# Redesigning a nanobody against a DUF5004 protein

The starting design was a nanobody (VHH) directed at a DUF5004 domain-containing protein from Cytophagales.

Target sequence: MNKILMVLLFCLPILVNAQKINKSDIIGTWTAIDGKITSTGLPADVKQMMTLMIDGFKESTWTFNENGTFRIKFKENLSPLMKEMKFLDNKLWKFNDSISQIRIGTKEDNYYHLVLTAKQANSGMIVYFSDTPIYLTLKKR

Starting nanobody: QVQLVESGGALVQPGGSLRLSCAASGFTSPFFFMRWYRQAPGKEREWVAGMFAPASSPSYEDSVKGRFTISRDDARNTVYLQMNSLKPEDTAVYYCNVYTKNEYWGQGTQVTVSS

Binder F31, F33, F52 and P54 lay against a largely hydrophobic, helical surface that included target V46, M49, M53, M85 and F87. CDR1 and CDR3 also hydrogen-bonded to the target loop at S130 and D131.

Structures were computed rather than measured, and every verdict on binding is a prediction from a modeled interface. Each mutant was built from and compared with the best design so far, called the reference. All mutations were in the nanobody, which is numbered sequentially along its chain.

## 1. T28I + P30R + P58T + K101R

Binder T28 and the backbone of K101 hydrogen-bonded to target D131, P30 grazed target Y112 and H113, and P58 had no lasting contact. The mutant came out ahead in the prediction and became the reference.

R30 rested against target H113. I28 and R101 lost the old bonds to D131, but binder S29 and T100 formed new ones. No single mutation could be credited.

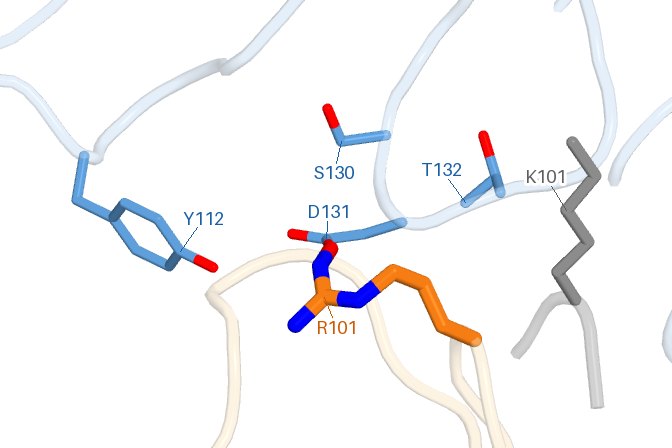
K101R beside target S130 and D131, with the old side chain gray, the new one orange and target residues blue. Throughout, dashed lines are the polar contacts of just the one model drawn; some don't hold up in repeat predictions, and the text doesn't count them.

## 2. F31V + R35M + T100H

Binder F31 touched target M53, M85, F87, L114 and T132. R35 formed a salt bridge with target D45, and T100 bonded to the target D131 backbone. These mutations were predicted to improve binding, and all were kept.

V31 retained most hydrophobic partners, and both it and R30 gained backbone hydrogen bonds with target H113. The smaller side chain may have let CDR1 approach that strand. M35 gave up the salt bridge, while H100 bonded to target S130 and D131.

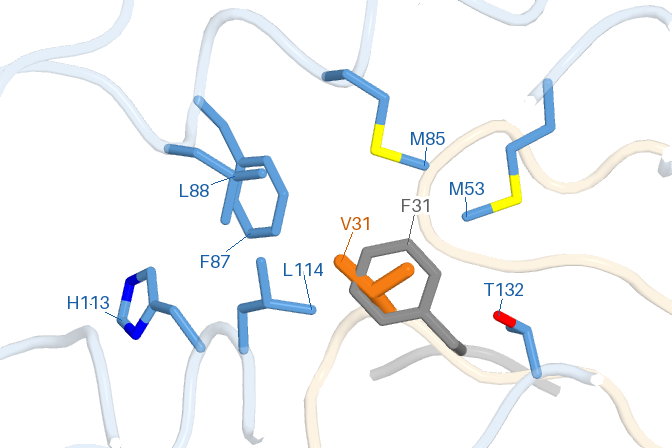
F31V among target M85, F87, H113 and L114.

## 3. V31K + P54I + S57M + Y99F

Binder V31 sat among target M85, F87, L114 and F129, and P54 met target E84, M85 and F87. S57 skimmed target M49 and L81, while Y99 touched target S39, T132 and P133. The mutant ranked far lower and was discarded.

The pose shifted. K31 lost the hydrophobic cluster and the H113 bond, though I54, M57 and F99 all found contacts. A charge in that nonpolar site was a plausible cause, but it was not tested alone.

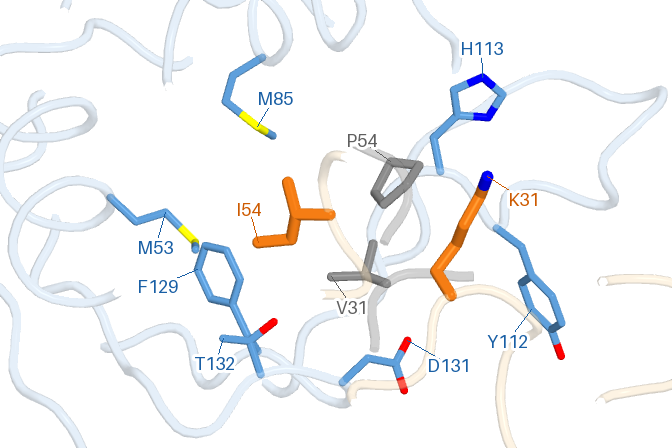
V31K and P54I near target M85, H113 and F129, with the old binder laid onto the new pose.

## 4. P54A

Binder P54 lay against target E84, M85 and F87. Alanine came out behind in the prediction, so proline stayed.

A54 reached only M85, and binder V31, F52 and A55 each lost a contact. The proline ring probably both filled this spot and held CDR2 in shape.

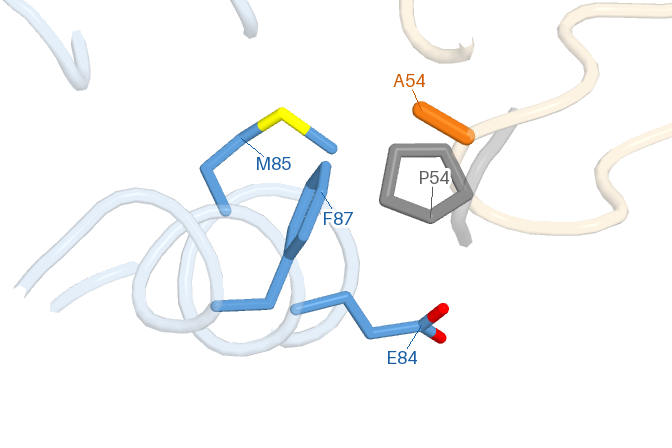
P54A beside target E84, M85 and F87.

## 5. H100T

Binder H100 hydrogen-bonded to target S130 and D131. Restoring threonine left the ranking essentially unchanged, and histidine was retained.

T100 only brushed those residues. The histidine's bonds apparently added little, perhaps because water competed for the same partners. The gain in mutant 2 therefore probably lay in its other mutations.

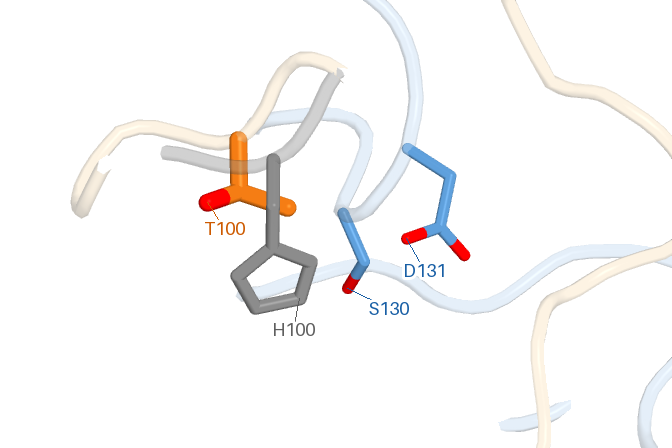
H100T beside target S130 and D131.

## 6. F52L + A55L

Binder F52 contacted target M50, M53, L81, M85 and T132, and A55 touched target L81 and E84. The pair ranked higher and gave the next reference.

L52 kept only M50 and M53, while L55 added M85 and binder S57 settled against target L81. The leucines may have shared this hydrophobic surface more effectively, although their contributions were not separated.

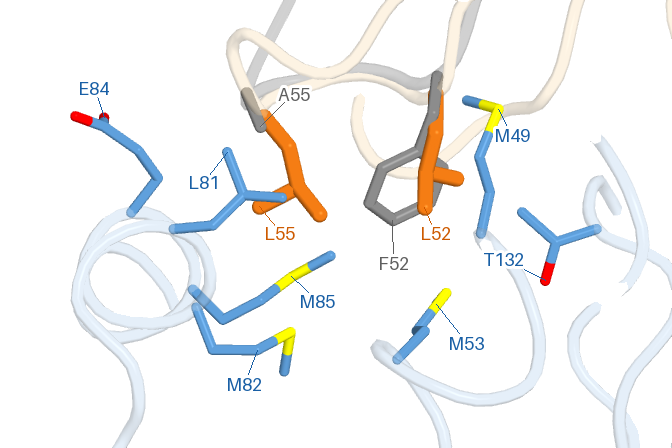
F52L and A55L near target M53, L81, E84 and M85.

## 7. I28T + V31F + F33Y + T58P

Binder I28 touched target D131, V31 occupied its hydrophobic site, and F33 met target V46, M49, M50 and T132. T58 grazed target M49. This combination was predicted to impair binding severely and was dropped.

F31 still found hydrophobic partners, but the backbone bonds from positions 30 and 31 to target H113 vanished. Y33 lost M49 and T132, while T28 and P58 made little or no contact. As a near mirror of mutant 2, this suggested that bulk at 31 held CDR1 off the strand.

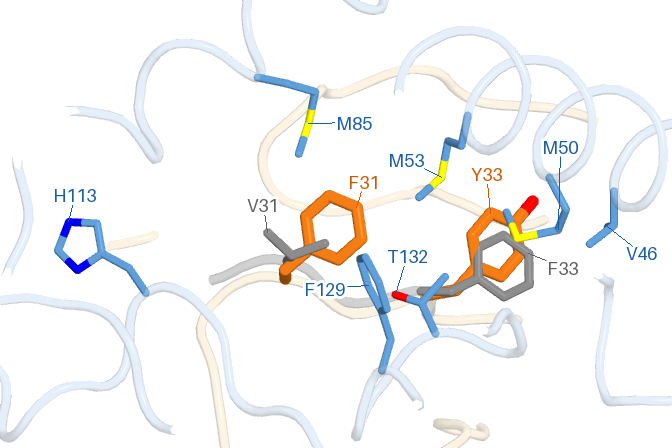
V31F and F33Y near target V46, M50, M85 and H113.

## 8. L52M

Binder L52 rested on target M50 and M53. Methionine drew level in the prediction, and the reference stood.

M52 exchanged M50 for target T132. One hydrophobic side chain seemed to serve as well as another against the target's flexible methionines.

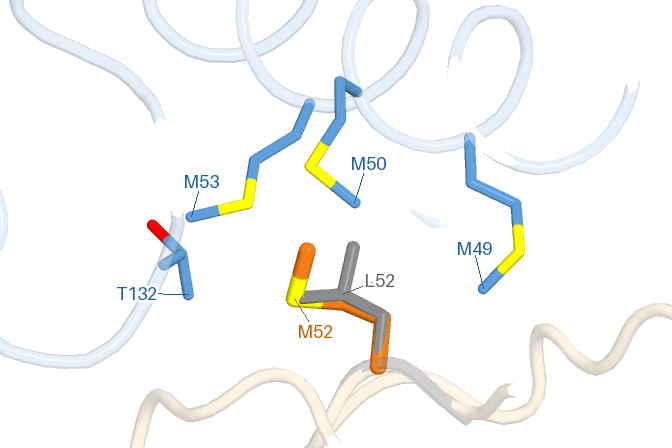
L52M near target M50, M53 and T132.

## 9. F33L

Binder F33 touched target V46, M49, M50 and T132, and its backbone bonded with target D131. Leucine was predicted to improve binding and was carried forward.

L33 kept V46, M50 and the backbone bond and reached target P133, while binder M35 gained V46. A smaller side chain probably fitted better between the target's helix and loop.

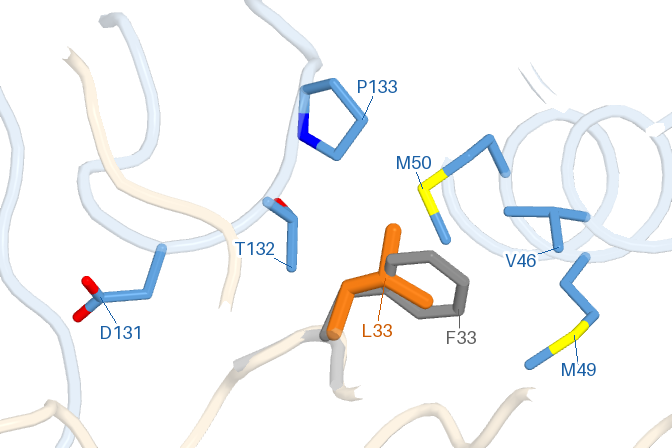
F33L among target V46, M50, D131 and P133.

## 10. F32M + Y99V

Binder F32 lightly touched target D131 and T132, whereas Y99 lay along both and P133. The mutant ranked about level and was not adopted.

M32 remained peripheral, and V99 kept only P133. New contacts from binder S29 and V98 to target D131 may have offset the losses, which included the salt bridge between binder R30 and target D109.

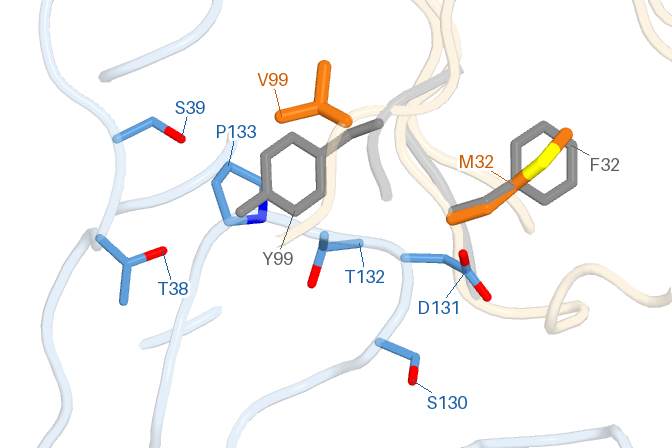
Y99V and F32M near target D131, T132 and P133.

## 11. S59L + H100T

Binder S59 touched target D45, and H100 bonded to target D131. Predicted binding hardly moved, so neither mutation was kept.

L59 extended to target V46 and M49, and T100 again lost the hydrogen bonding. Since H100T alone had been neutral earlier, the extra hydrophobic contact at 59 appeared to offer little.

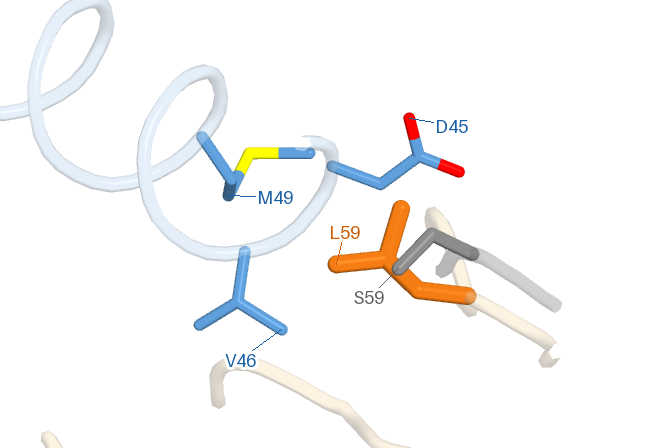
S59L beside target D45, V46 and M49.

## 12. L52Y

In the current reference, binder L52 contacted target M49, M50 and M53. Tyrosine came out neither ahead nor behind in the prediction, and leucine remained.

Y52 traded M53 for target V46, while binder L55 picked up M53. Neighboring side chains seemed able to redistribute their coverage of this helix.

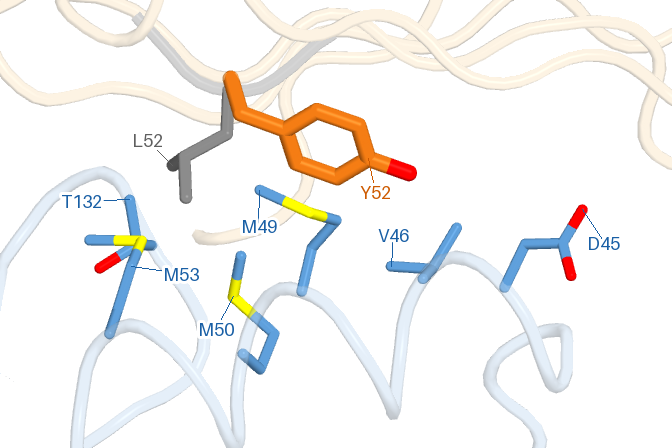
L52Y near target V46, M49, M50 and M53.

## 13. P54I + S59D

Binder P54 sat against target M85 and F87, and S59 against target D45. The mutant fell far behind in the prediction and was set aside.

I54 kept both partners and added target L88, but D59 placed a negative charge beside D45. Repulsion was one likely cost. Losing proline's backbone constraint may have been another, since every mutant lacking P54 had ranked lower.

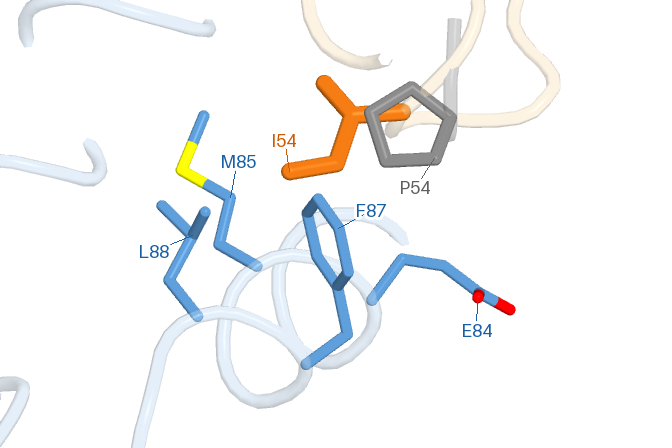
P54I near target M85, F87 and L88.

## 14. F27Y

Binder F27 leaned on target Y112. The substitution made no appreciable difference to the ranking and was not retained.

Y27 made the same contact, suggesting that the added hydroxyl contributed nothing useful.

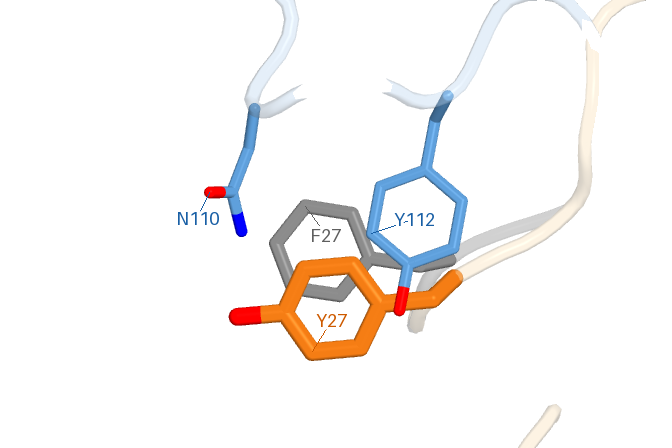
F27Y near target N110 and Y112.

## 15. S29G

Binder S29 touched target L114 and V115 and bonded to target D131 through both side chain and backbone. Glycine ranked about the same, leaving the reference in place.

G29 preserved only the backbone bond, so the serine side chain appeared dispensable.

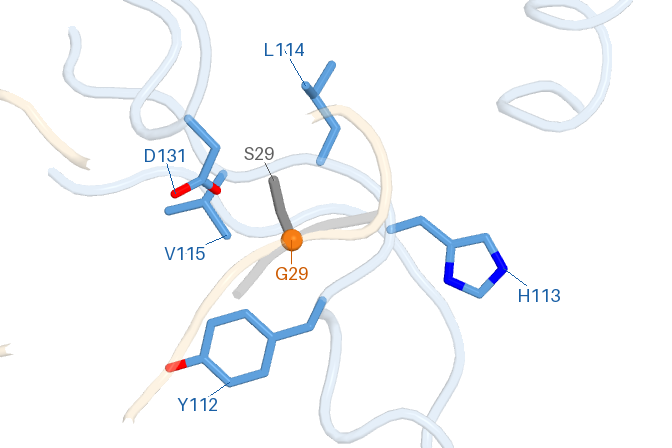
S29G near target L114, V115 and D131.

## 16. Y99W

Binder Y99 lay along target D131, T132 and P133. Tryptophan ranked higher and was kept.

W99 held those contacts, added target S39 and hydrogen-bonded to the target T132 backbone. Because valine had been tolerated in mutant 10, a ring seemed optional here, but the indole's greater reach and hydrogen bonding probably supplied something extra.

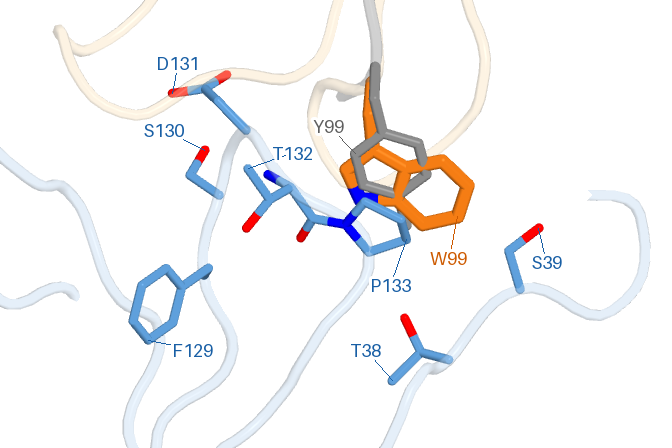
Y99W near target S39, D131, T132 and P133.

## The final design and what the target wants

Mutant 16 was the best design, ranking far above the start with a confidently predicted interface. It carried T28I, P30R, F31V, F33L, R35M, F52L, A55L, P58T, Y99W, T100H and K101R.

Final nanobody: QVQLVESGGALVQPGGSLRLSCAASGFISRVFLMMWYRQAPGKEREWVAGMLAPLSSTSYEDSVKGRFTISRDDARNTVYLQMNSLKPEDTAVYYCNVWHRNEYWGQGTQVTVSS

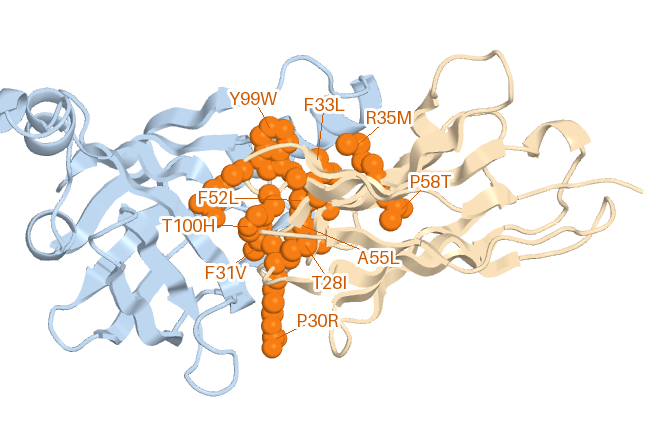
The final complex, with the target pale blue, the binder pale orange and side chains that differ from the start as orange spheres.

The predictions favored compact hydrophobic residues at the center of the interface. Valine at binder 31 fitted among target M85, F87, L114 and F129, alongside backbone bonds from positions 30 and 31 to target H113. Leucine at 33 suited target V46, M50 and P133. In CDR2, the preferred arrangement had proline at 54 against target M85 and F87, leucine at 55 against target L81, and leucine, methionine or tyrosine at 52. Tryptophan was favored at 99, along the target's D131–P133 loop.

Changes at binder 27, 29, 32 and 100 mattered little. The predictions argued against replacing P54 and, on the less certain evidence of combined mutations, against lysine or phenylalanine at 31 and an acidic residue at 59 beside target D45.